Researcher: An asparagine sits midway along the helical face of this site, able both to give and to accept hydrogen bonds. It belongs to small ribosomal subunit protein bS20 from Verrucomicrobiota, and our binder is an antibody Fv.

Target: MANTKSAAKRSRQSLARAHQNRSVRTRLRTLQKRVHSTAKPDAEQIRSLISALDKAAKRGIIHRNAADRRKARLNAFIASGGRK

Starting Fv: VH: DVQLQESGPSLVKPSQTLSLTCSVTGDSKTSGYWSWIRKFPGNRLEYMGYVNYNGYTYYNPSLKSRISITRDTSKNQYYLDLNSVTTEDTATYYCANGFAPYWGQGTLVTVSA VL: DIVLTQSPATLSVTPGNSVSLSCRASQSISIFLHWYQQKSHESPRLLIKYRKTRASGIPSRFSGSGSGTDFTLSINSVETEDFGMYFCQQNNYFSVTFGGGTKLEIK

Modeller: That is Asn75. Numbering is sequential along each chain, with H: marking heavy, L: light, and no prefix the target. Every structure here is computed, and every verdict on binding comes from a prediction of the interface rather than a measurement.

Researcher: What does L:N91H do in CDR-L3?

Modeller: It is predicted to be neutral, so the starting design remains the current lead. Histidine keeps the backbone hydrogen bond to Asn75 and adds a side-chain bond, without evident benefit.

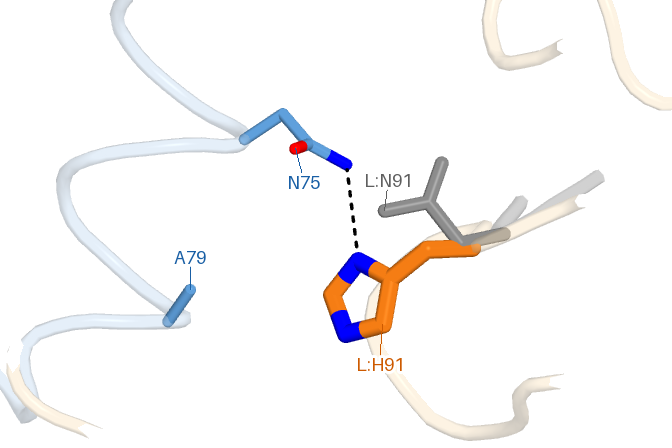
L:N91H beside Asn75 and Ala79, with the old side chain gray, the new one orange and target residues blue. Dashes in these pictures mark polar contacts in a single prediction; the description keeps to bonds found in a majority of the models.

Researcher: And H:A100G in CDR-H3 with L:F94L in CDR-L3?

Modeller: A predicted gain, and both carry forward. Neither residue at H:100 makes steady contact. L:Phe94 lies against Ala43, Ile46 and Arg47, whereas leucine only grazes Ala43. Elsewhere, H:Asn52 gains a hydrogen bond to the Ala79 backbone and contact with Ser80, while L:Ile31 reaches Lys71. The Fv may settle better overall, but neither change can be credited alone.

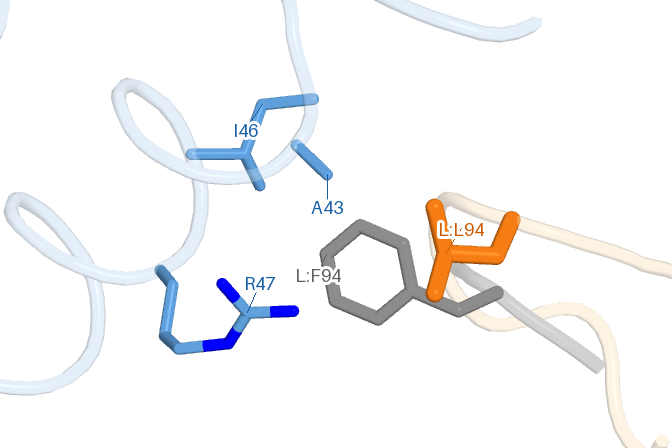
L:F94L near Ala43, Ile46 and Arg47.

Researcher: How about H:Y56F with H:T57V in CDR-H2?

Modeller: This candidate underperforms in silico. Both changes remove hydroxyls. The ring at H:56 moves from Ala39 to Lys40, and H:57 stays off the target. Farther away, hydrogen bonds from L:Tyr50 to Ala72 and L:Asn91 to Asn75 disappear, and L:Arg51 nears the like-charged Arg64, perhaps outweighing a new bond from L:Ser30 to Asp54.

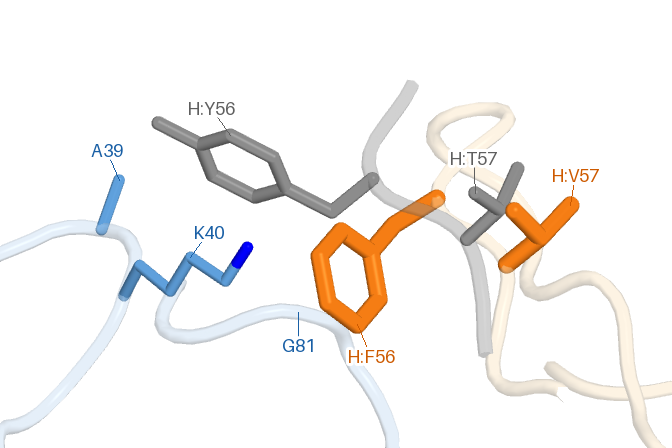
H:Y56F and H:T57V with Ala39, Lys40 and Gly81.

Researcher: What about H:N54Q in CDR-H2 with L:I31H in CDR-L1?

Modeller: They are predicted to be severely damaging. In the current lead, H:Asn54 hydrogen-bonds to the Gly81 backbone and L:Ile31 rests against Asp68 and Lys71. A longer amide or a polar ring might fit poorly, but the candidate cannot be placed reliably enough to tell.

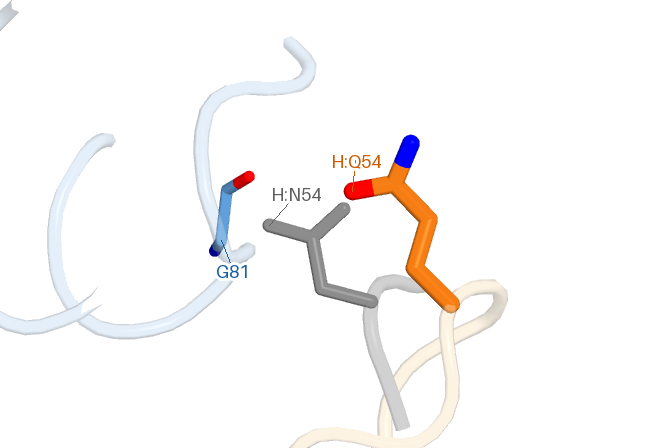
H:N54Q near Gly81, overlaid on the earlier design's pose.

Researcher: And L:F32V in CDR-L1 with L:Y93L in CDR-L3?

Modeller: A large predicted loss, with no trustworthy binding arrangement. In the current lead, L:Phe32 covers Ile50, Lys71 and Asn75, while L:Tyr93 lies across Ala43, Ile46, Arg47 and Ile50. Smaller aliphatic groups probably cannot cover this largely nonpolar surface as the rings do.

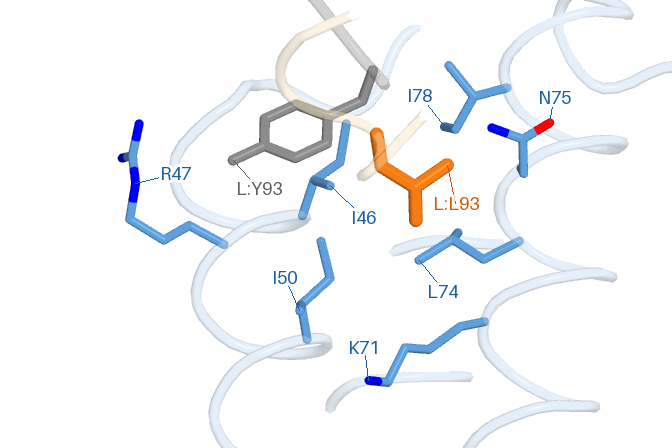
L:Y93L among Ile46, Arg47, Ile50, Asn75 and Ile78.

Researcher: What comes of H:Y53F with H:Y56H in CDR-H2?

Modeller: This is expected to be a stronger binder and becomes the current lead. H:Tyr53 leans on Arg83, whereas phenylalanine makes a backbone-to-backbone hydrogen bond with Ser80. Histidine at H:56 meets Lys40 instead of Ala39. Phenylalanine also reached Lys40 in a losing candidate, so that contact alone is an unlikely explanation.

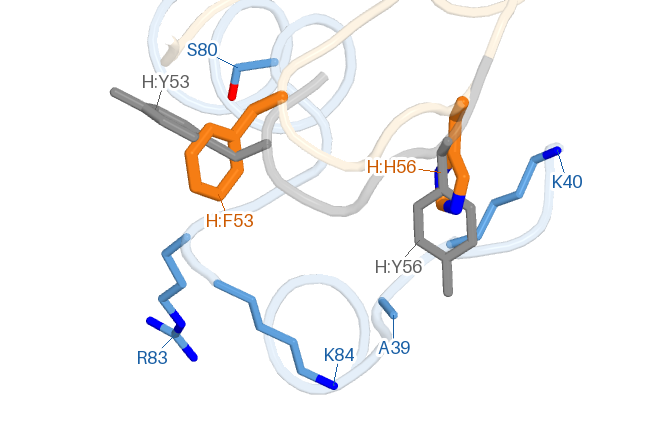
H:Y53F and H:Y56H with Ala39, Lys40, Ser80 and Arg83.

Researcher: How do H:Y33H in CDR-H1 and L:I31M in CDR-L1 fare?

Modeller: Together they are predicted to be deleterious. Histidine keeps tyrosine's contact with Ala79, and methionine adds Ala72 to isoleucine's Asp68 and Lys71. L:Ser30 gains a bond to Asp54, but L:Tyr50 loses its bond to the Ala72 backbone, possibly disturbed by the longer methionine.

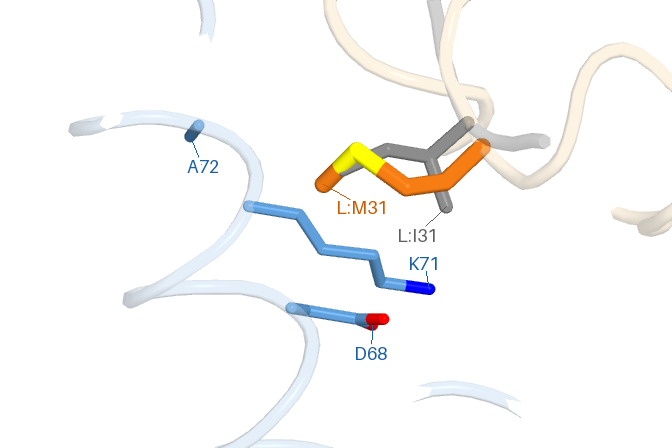
L:I31M against Asp68, Lys71 and Ala72.

Researcher: And L:S30I in CDR-L1 with L:K52S in CDR-L2?

Modeller: Expect a much weaker binder, with no dependable pose. L:Ser30 hydrogen-bonds to Lys71, which isoleucine's side chain cannot do. L:Lys52 bonds to Asn65 and forms a salt bridge with Asp68, for which serine lacks the charge. Either loss could matter.

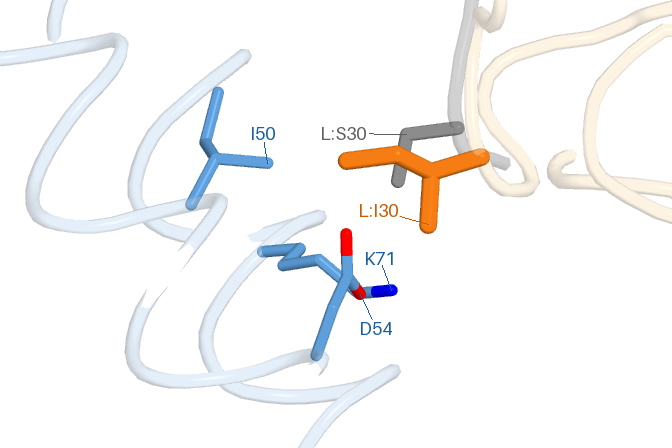
L:S30I near Ile50, Asp54 and Lys71, overlaid on the earlier design's pose.

Researcher: What of H:F53Y in CDR-H2 with L:V96A in CDR-L3?

Modeller: A predicted loss. Tyrosine returns to Arg83, giving up the backbone bond with Ser80. Neither residue at L:96 steadily touches the target, though the smaller alanine might loosen packing within the Fv.

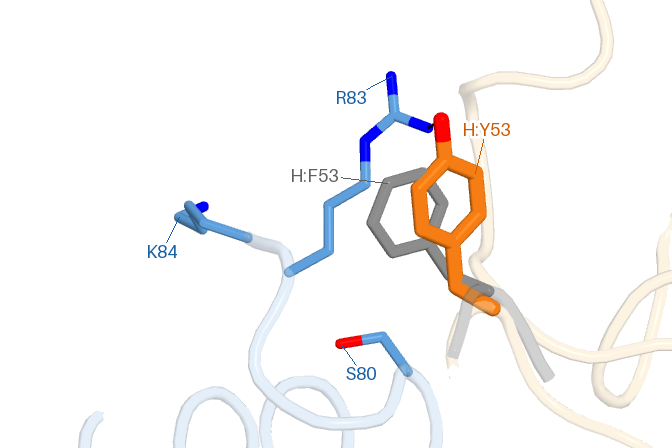
H:F53Y beside Ser80, Arg83 and Lys84.

Researcher: And L:S30N alone, in CDR-L1?

Modeller: It is predicted to be beneficial and joins the current lead. Serine bonds only to Lys71. Asparagine bonds to both Asp54 and Lys71 and also nestles against the lysine. Its amide offers a donor and an acceptor, which plausibly suits this pair of opposite charges.

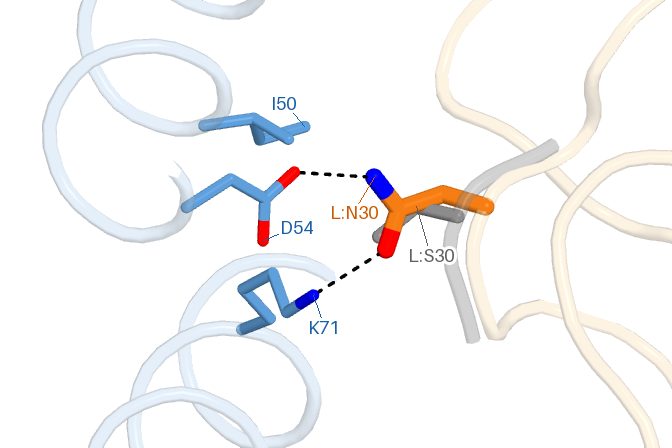
L:S30N with Ile50, Asp54 and Lys71.

Researcher: What about L:I29V with L:N30S in that loop?

Modeller: The pair underperforms in silico. L:29 has no lasting target contact either way. Serine loses the bonds to Asp54 and Lys71, merely brushing Ile50 and Lys71, although L:Ile31 picks up Ala72. This fits a preference for asparagine, but valine may contribute too.

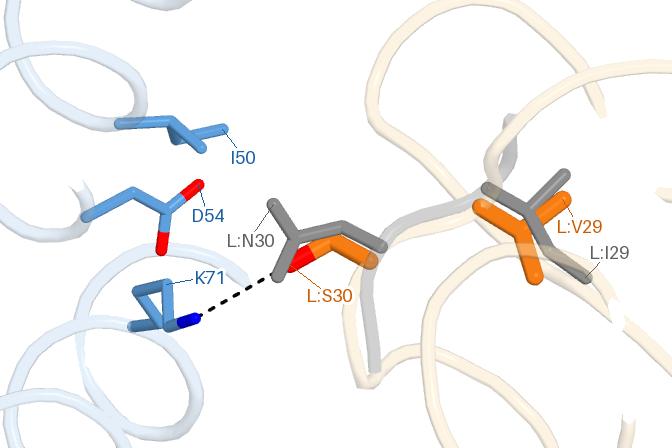
L:N30S and L:I29V near Ile50, Asp54 and Lys71.

Researcher: How about L:Y50Q with L:K52T in CDR-L2?

Modeller: They are predicted to be strongly deleterious. Glutamine still touches Ala72 and bonds to Asn75, but lacks tyrosine's bond to the Ala72 backbone and its packing against Asn75. Threonine leaves the target, forfeiting lysine's salt bridge with Asp68. A new contact between L:Tyr93 and Ile78 apparently cannot compensate.

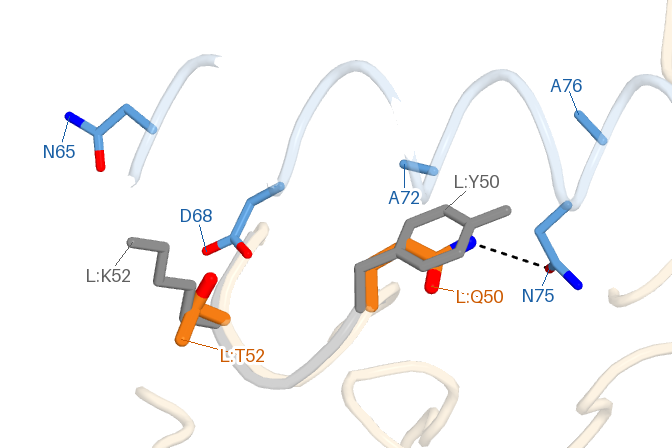
L:Y50Q and L:K52T with Asn65, Asp68, Ala72 and Asn75.

Researcher: And H:Y33L in CDR-H1 with L:Y50F in CDR-L2?

Modeller: This candidate is expected to be a weaker binder. Leucine still meets Ala79. Phenylalanine keeps the ring against Ala72 and Asn75 but cannot hydrogen-bond to either, suggesting the hydroxyl is useful. Bonds from H:Asn52 to Ala79 and L:Asn91 to Asn75 also vanish.

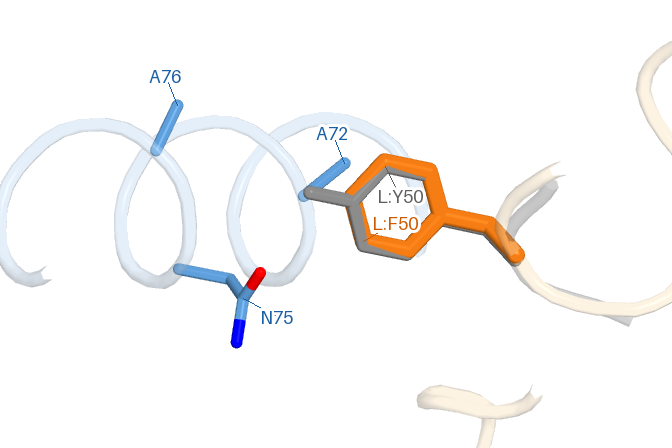
L:Y50F beside Ala72, Asn75 and Ala76.

Researcher: What follows from L:I31V in CDR-L1 with L:Y93G in CDR-L3?

Modeller: A steep predicted loss. Valine keeps Lys71 but loses Asp68. Glycine vacates tyrosine's patch of Ala43, Ile46, Arg47 and Ile50, only skimming Asn75 and Ile78, and L:Asn91 loses its side-chain bond to Asn75. Removing the ring is probably the larger cost, though it is not isolated.

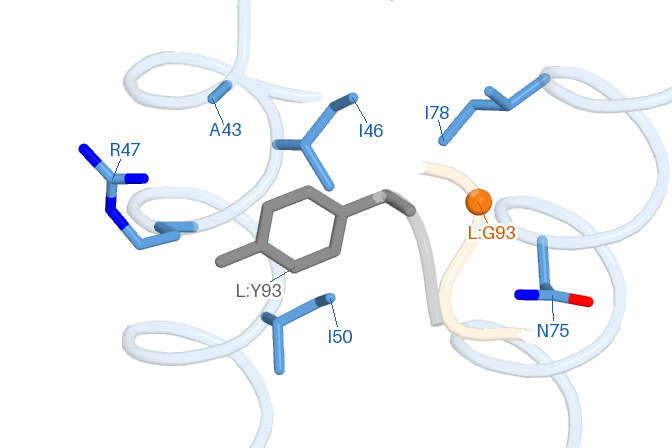
L:Y93G near Ala43, Ile46, Arg47, Ile50, Asn75 and Ile78.

Researcher: And H:F53Y in CDR-H2 with L:N30S in CDR-L1?

Modeller: The combination is predicted to be damaging. In this comparison both rings at H:53 rest on Arg83, so their contacts explain nothing. Serine keeps the bond to Lys71 but loses Asp54, again pointing toward asparagine.

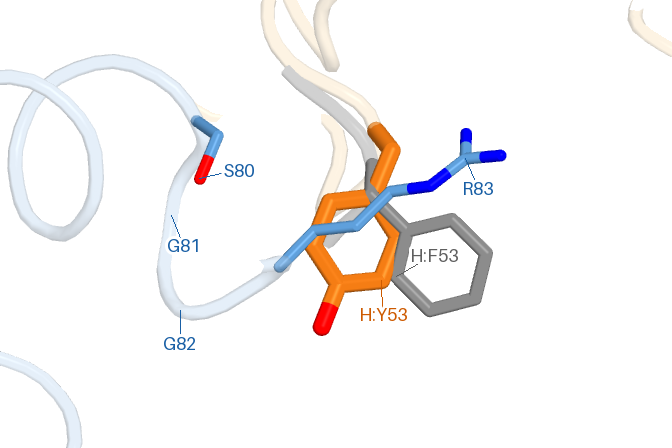
H:F53Y beside Ser80, Gly81 and Arg83.

Researcher: Which design is best overall?

Modeller: The current lead, carrying H:Y53F, H:Y56H, H:A100G, L:S30N and L:F94L. It far outperforms the start in silico, with a confidently modelled interface.

Final Fv: VH: DVQLQESGPSLVKPSQTLSLTCSVTGDSKTSGYWSWIRKFPGNRLEYMGYVNFNGHTYYNPSLKSRISITRDTSKNQYYLDLNSVTTEDTATYYCANGFGPYWGQGTLVTVSA VL: DIVLTQSPATLSVTPGNSVSLSCRASQSINIFLHWYQQKSHESPRLLIKYRKTRASGIPSRFSGSGSGTDFTLSINSVETEDFGMYFCQQNNYLSVTFGGGTKLEIK

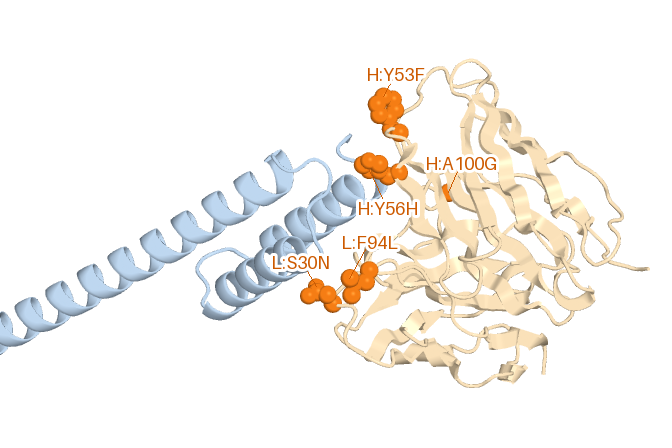
The final complex, target pale blue and binder pale orange, with side chains that differ from the start as orange spheres.

Researcher: So what does this target want?

Modeller: The predictions favor aromatic cover from L:Phe32 and L:Tyr93 around Ile50, and a hydroxyl-bearing ring at L:50 for Ala72 and Asn75, with L:Asn91 also bonding to Asn75. They favor an amide at L:30 bridging Asp54 and Lys71, isoleucine at L:31, and positive charges at L:51 and L:52 facing Asp68. In the heavy chain, H:Tyr33 covers Ala79, H:Asn52 and H:Asn54 bond to the target's backbone, and H:Phe53 and H:His56 meet Arg83 and Lys40.

They disfavor shrinking the rings at L:32 and L:93 or stripping polar groups from L:30, L:50 and L:52. Most changes come in pairs, so these preferences are largely inferred; only L:S30N shows a predicted gain on its own.